The target is a bacterial lipoyl-binding domain-containing protein.

Target sequence: MPSLGETVDEGKVVKWLKKVGDEIKEGDILCEVETDKTAAEIPSTVNGKLTEIIAQEGDTIPVGGKIATVE

Starting nanobody, numbered sequentially along the chain: QVQLVESGGGVVQAGGSLRLSCAASGSGFSIVQMAWYRQAPGNVRRLVAAINRSGTTINYEDSVRGRFTISRDNAENTVSLQMNSLKPEDTAIYYCNVLEVGRNDFSLYYSWGQGTQVTVSS

Predicted complex (target, then binder):
């Protein structure tokens, strides 16, 4: 892996659009996240039930951090 | 995890143009942000341009605004950087970067390309 500068990219959860217990369809927008580069809307990639929100509104998510669980 | 392949780098005279391209390979991934960074010798890597999935939010470093254009083709999972009016200070290794959403846990993670050299001669 090439040497990279000390750029720490992280996102801040701005808003959850779903709640624990909600049924989720692929393509539904789960939450909005703001990075230092752009705003991003996080879509579900699966169908299922939202069973856990790990990153709450106002939380900063480190790169690689889990946001939620859909089962 | 996607693999990123950059192309389009090279040597060009000042005032010239180059188009960088980065193709993301893999199926079942969801890319929500694509970006170009650059690193000049002896300097830290810096953001050049970023674009969200829909193309509705685009950010440029001030020094390239008006000269560089980022675009993406979601059907091909490709991000491009059109670089016009190139200057010697644009000389750097240019890196493709994407932000992905993981399945089921929706973890956010970045993937980086290996970089492509752009050299602008006087």
């Amino acid at each position: 892996m090439p040497s990279l500068g000390e750029t720490v990219d992280e996102g801040k959860v701005v808003k959850w659009l779903k709640k624990v217990g909600d049924e989720i369809k692929e393509g539904d927008i789960l939450c909005e996240v703001e990075t230092d580069k752009t705003a991003a809307e996080i879509p579900s990639t699966v169908n299922g039930k939202l069973t856990e929100i790990i990153a709450q509104e106002g939380d900063t998510i480190p790169v690689g951090g889990k946001i939620a669980t859909v089962e | 995890q996607v693999q990123l392949v950059e192309s389009g780098g090279g040597v060009v005279q000042a005032g010239g143009s180059l188009r960088l391209s980065c193709a993301a390979s893999g199926s079942g991934f969801s890319i929500v942000q694509m970006a170009w960074y650059r690193q000049a010798p002896g300097n830290v890597r810096r953001l050049v341009a970023a674009i969200n999935r829909s193309g509705t939010t685009i950010n440029y470093e001030d020094s390239v605004r008006g000269r560089f254009t980022i675009s993406r083709d979601n059907a091909e999972n490709t991000v491009s950087l059109q670089m016009n009016s190139l200057k010697p200070e644009d000389t750097a290794i240019y890196y493709c970067n994407v932000l992905e959403v993981g399945r089921n846990d929706f973890s956010l993670y970045y993937s980086w390309g290996q970089g492509t050299q752009v050299t602008v001669s006087s």

All structures and changes in binding described here are computer predictions, not measurements.

## Round 1: Position 57

Q: What does T57→S in the binder's CDR2 do?

A: The design ranks higher than the start, and the mutation is kept. Threonine rests against target T38. Serine also reaches A39 and hydrogen-bonds to its backbone, perhaps because losing a methyl group lets the hydroxyl approach.

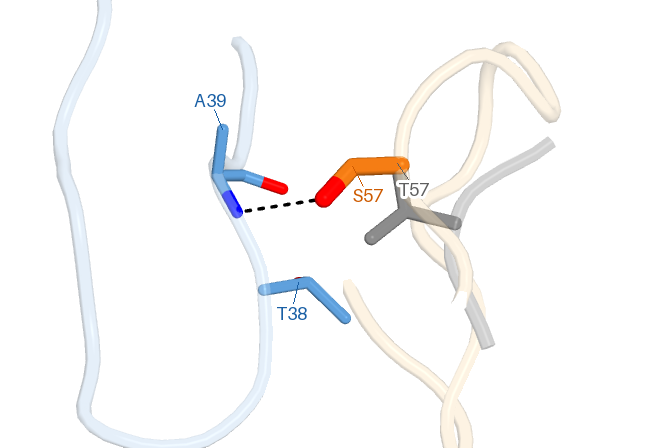
T57→S beside target T38 and A39, with the old side chain gray, the new one orange and target residues blue. The close-ups each come from a single predicted structure, whose polar contacts are dashed; the description keeps to bonds found in a majority of the models.

## Round 2: Across the CDRs

Q: How does V32→I/N52→Y/F106→L, in CDR1, CDR2 and CDR3 respectively, fare?

A: It ranks far lower and is dropped. No reliable binding arrangement is predicted, so there are no new contacts to inspect. Binder N52 had hydrogen-bonded to target A39 and E41; a bulky tyrosine may not fit there, though no mutation is tested alone.

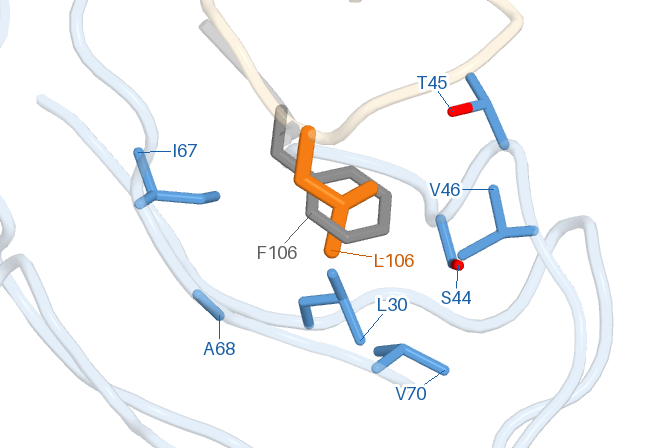
F106→L with target L30, S44, A68 and V70.

## Round 3: Positions 33, 104 and 106

Q: What follows from Q33→E/N104→G/F106→L?

A: The trio ranks higher and is carried forward. In CDR1, E33 preserves glutamine's hydrogen bonds to target T35 and T38 and adds a salt bridge to K37. In CDR3, G104 stays peripheral, while L106 occupies phenylalanine's largely nonpolar patch (target L30, S44, A68, V70) and gains a backbone hydrogen bond with I67. Either gain could contribute.

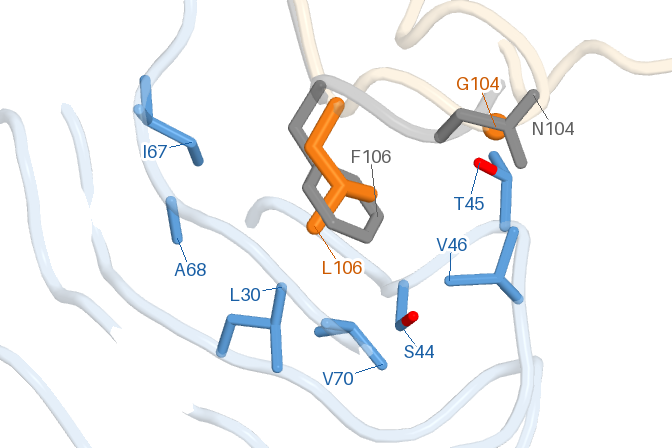
F106→L and N104→G near target L30, V46, I67 and V70.

## Round 4: Position 107

Q: What happens with S107→P in CDR3?

A: It ranks lower, so serine stays. Both residues only graze target G64 and G65, but neighboring binder L106 loses contact with target L30 and S44. Proline's rigid ring may distort this stretch of loop.

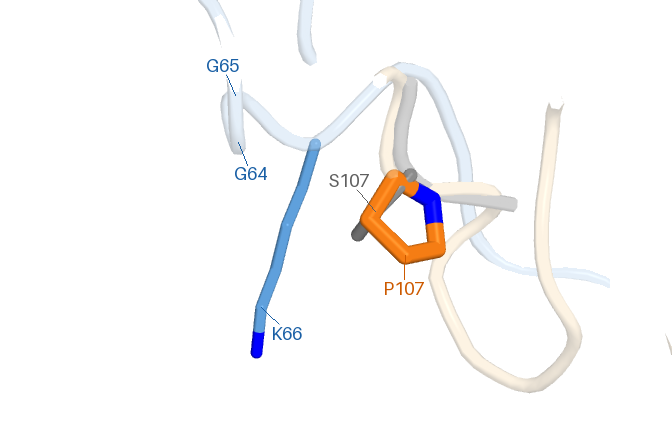
S107→P beside target G64, G65 and K66.

## Round 5: Position 108

Q: How does L108→N in CDR3 compare?

A: The design ranks far lower and is discarded. Backbone hydrogen bonds to target G64 and G65 survive, and asparagine adds another to G65, but leucine's packing against I42 disappears. A polar amide probably suits these greasy surroundings poorly.

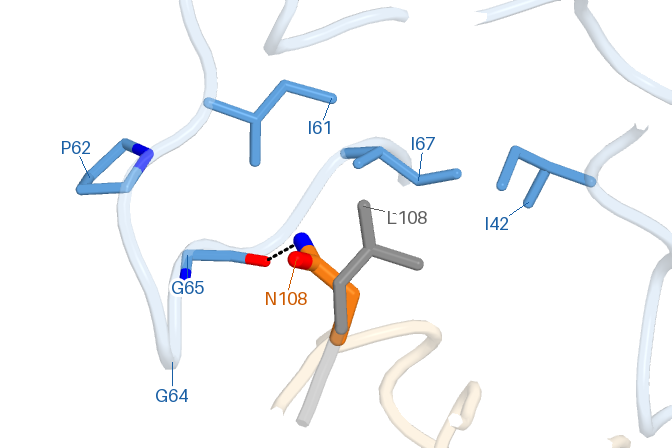
L108→N among target I42, I61, G64 and G65.

## Round 6: Positions 29, 107 and 110

Q: Where does F29→S/S107→T/Y110→E rank?

A: Higher, making it the best design so far. Position 29 in CDR1 remains marginal. In CDR3, T107 settles against target G64, while E110 gives up tyrosine's contacts with D9 and K37, keeps V63 and adds G5. With gains and losses mixed, the contacts offer no clear explanation.

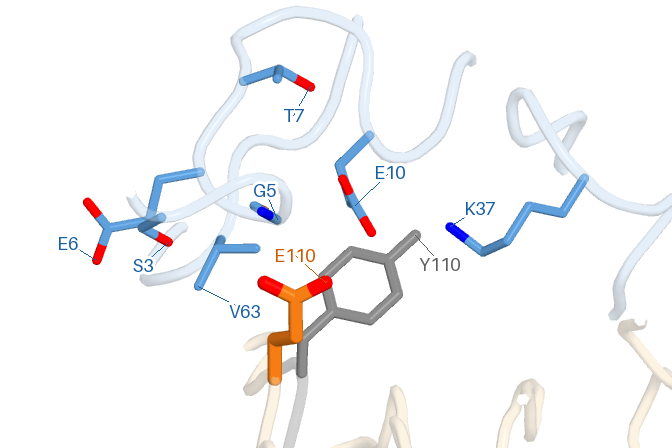
Y110→E near target G5, K37 and V63.

## Round 7: Positions 52, 103 and 106

Q: What comes of N52→R/R103→D/L106→F?

A: This combination ranks far lower and is set aside. Binder R52 gains a salt bridge to target E41, and D103 in CDR3 meets T45. However, F106 lacks leucine's contact with A68, and the binder's CDR1 loses packing on I42 and T35. The larger side chains may displace the loops.

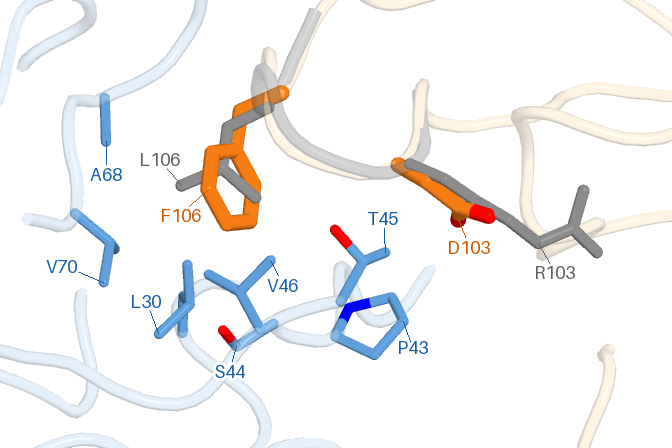
L106→F and R103→D near target L30, T45, A68 and V70.

## Round 8: Positions 29, 101 and 106

Q: And S29→H/V101→S/L106→Y?

A: It too ranks far lower and is not kept. Binder H29 makes no lasting contact, and S101 in CDR3 loses valine's packing on target P43 and T45. Y106 hydrogen-bonds to S44 and T45 but loses V46, A68 and the backbone bond with I67. Trading nonpolar packing for polar contacts may be costly here.

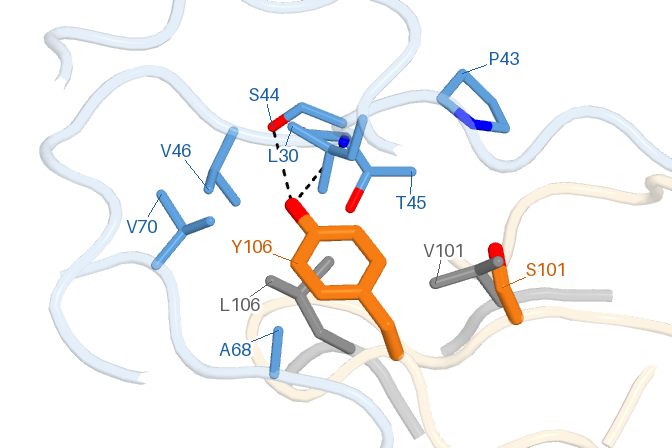
L106→Y and V101→S near target P43, S44, T45 and V70.

## Round 9: Positions 51, 108 and 110

Q: What is the effect of I51→V/L108→R/E110→D?

A: The result ranks far lower, and none is retained. Position 51 in CDR2 hardly meets the target either way. Binder R108 forms a salt bridge with target D9, but D110 only brushes V63, and N59 loses its bond to the K37 backbone. As with asparagine, a polar residue at 108 may be a poor fit.

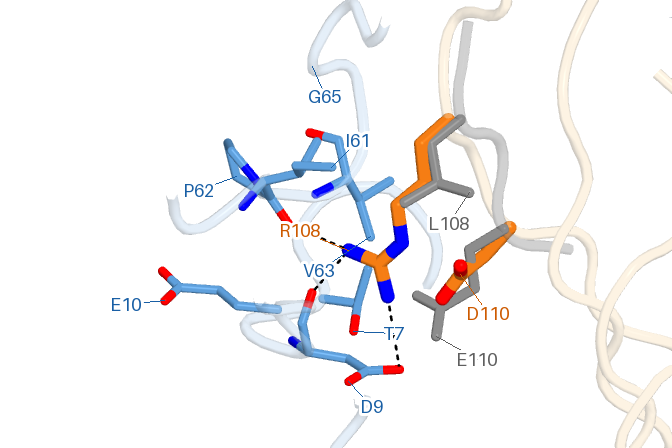
L108→R and E110→D near target D9, I61 and V63.

## Round 10: Positions 54, 103 and 108

Q: How does the binder respond to S54→F/R103→S/L108→I?

A: Its rank is about the same, so the best design so far stands. F54 in CDR2 gains packing on target I29 and E41, and position 103 remains peripheral. I108 loses leucine's contact with I61 but keeps the backbone bonds. Gains and losses may cancel.

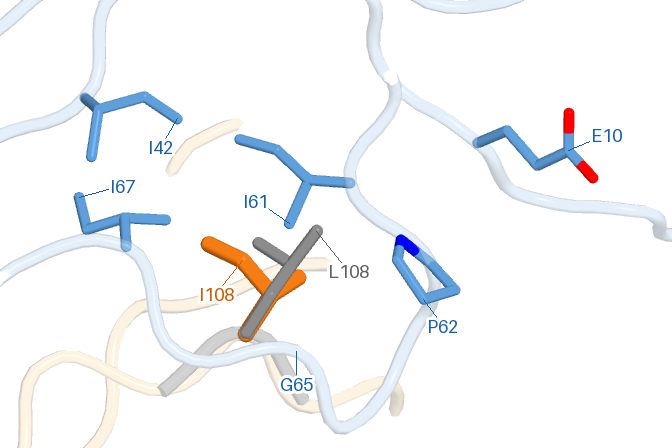
L108→I near target I42, I61 and G65.

## Round 11: Positions 32, 56 and 100

Q: What does V32→I/T56→S/E100→Y bring?

A: It ranks higher, and all three are adopted. The longer I32 spans target I42 and P43, where valine reached just I42. Binder positions 56 (CDR2) and 100 (CDR3) make no stable contact before or after, while D105 gains a backbone hydrogen bond to target T45. The extra packing plausibly helps, but indirect effects remain possible.

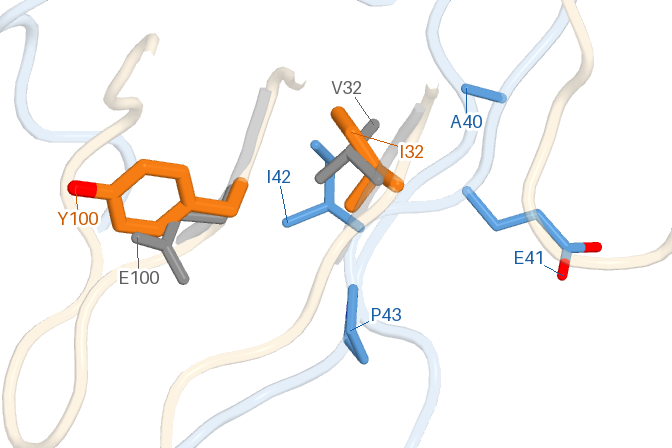
V32→I and E100→Y, with target I42 and P43.

## Round 12: Positions 32, 57 and 102

Q: How does I32→V/S57→T/G102→Y turn out?

A: It ranks lower and is left behind. Binder V32 loses target P43, and T57 loses the A39 hydrogen bond, reversing round 1. In CDR3, Y102 lacks glycine's backbone bond to T45. Any of these losses could matter.

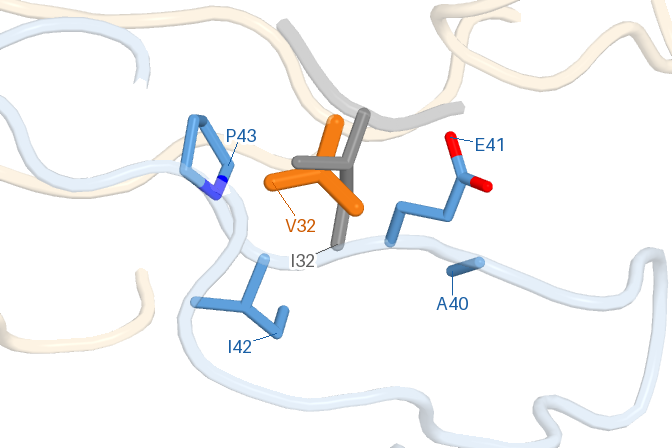
I32→V beside target I42 and P43.

## Round 13: Positions 32, 104 and 109

Q: What about I32→V/G104→F/Y109→S?

A: The rank is essentially unchanged, and the set is not adopted. Binder V32 again loses target P43, but V101 picks it up, possibly compensating. CDR3 positions 104 and 109 only skim the target, which may explain their apparent tolerance.

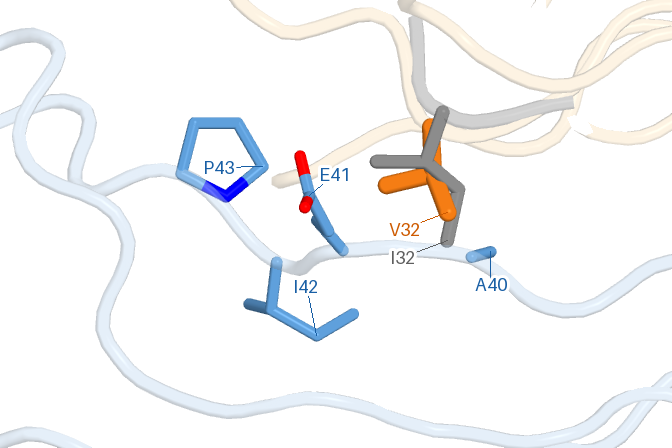
I32→V with target residues A40 through P43.

## Round 14: Positions 32, 99 and 110

Q: Where does I32→F/L99→I/E110→D land?

A: It ranks lower, so nothing changes. Binder F32 adds contact with target A40, and D110 no longer crowds the like-charged D9. Yet I99 in CDR3 loses leucine's contact with D9, and framework Y37 stops packing against target K37. These losses may outweigh the gains.

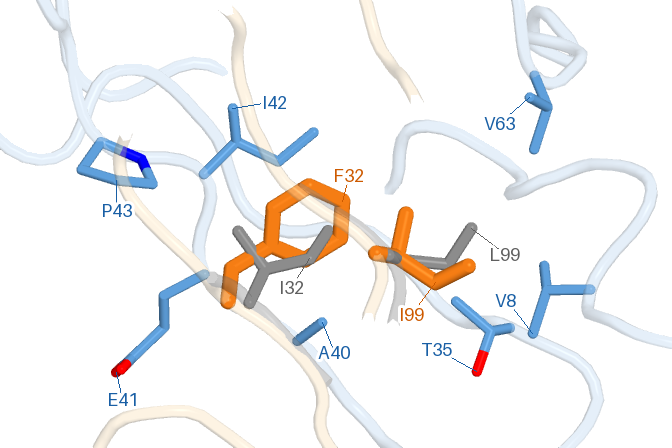
I32→F and L99→I near target T35, A40, I42 and P43.

## Round 15: Positions 51, 52 and 106

Q: What results from I51→F/N52→H/L106→I?

A: The design ranks far lower and is rejected. Binder F51 remains marginal. H52 hydrogen-bonds to the backbone of target E41 instead of A39, and S57 also loses A39. I106 gains packing on I67 but loses V46 and V70. Every larger residue tried at 52 accompanies a steep fall, suggesting limited room, though other mutations always come with it.

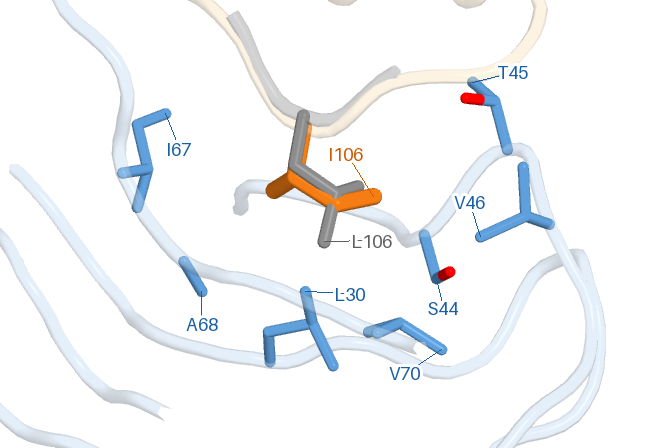
L106→I among target L30, V46, I67 and V70.

## Round 16: Positions 32, 107 and 108

Q: How does I32→V/T107→D/L108→I perform?

A: It ranks lower and is not taken up. Binder V32 loses target P43, D107 shifts from G64 to K66 without forming a salt bridge, and I108 exchanges I61 for I42 and I67. These contacts do not single out a cause.

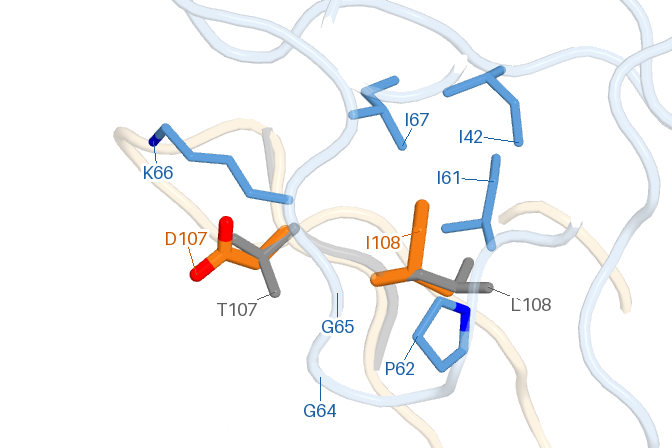
L108→I and T107→D near target I42, I61, G64 and K66.

## What the target wants

The overall best comes from round 11. It ranks far higher than the start, with a confidently predicted interface.

Final sequence: QVQLVESGGGVVQAGGSLRLSCAASGSGSSIIEMAWYRQAPGNVRRLVAAINRSGSSINYEDSVRGRFTISRDNAENTVSLQMNSLKPEDTAIYYCNVLYVGRGDLTLYESWGQGTQVTVSS

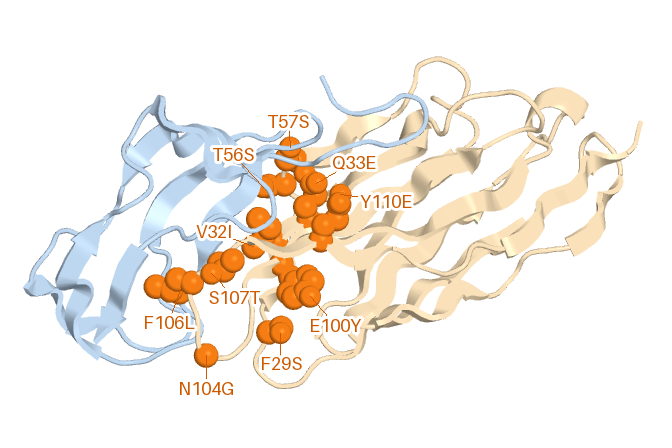
The final complex, with the target pale blue, the binder pale orange and side chains that differ from the start as orange spheres.

The predictions favor surrounding target K37 with an acidic residue at binder position 33, supported by Y37, L47 and N59. Nearby, they favor small polar residues, N52 and S57, that hydrogen-bond to the target's A39 backbone. Isoleucine at binder 32 covers target I42 and P43.

In CDR3, they favor leucine at 106 against target L30, V46, A68 and V70, and a nonpolar residue at 108, with backbone bonds from these positions to G64, G65 and I67. Binder V101 and G102 hold target T45.

The predictions argue against proline at 107, polar side chains at 108 and, less certainly, bulk at 52. A new salt bridge or hydrogen bond is not enough when the surrounding fit suffers.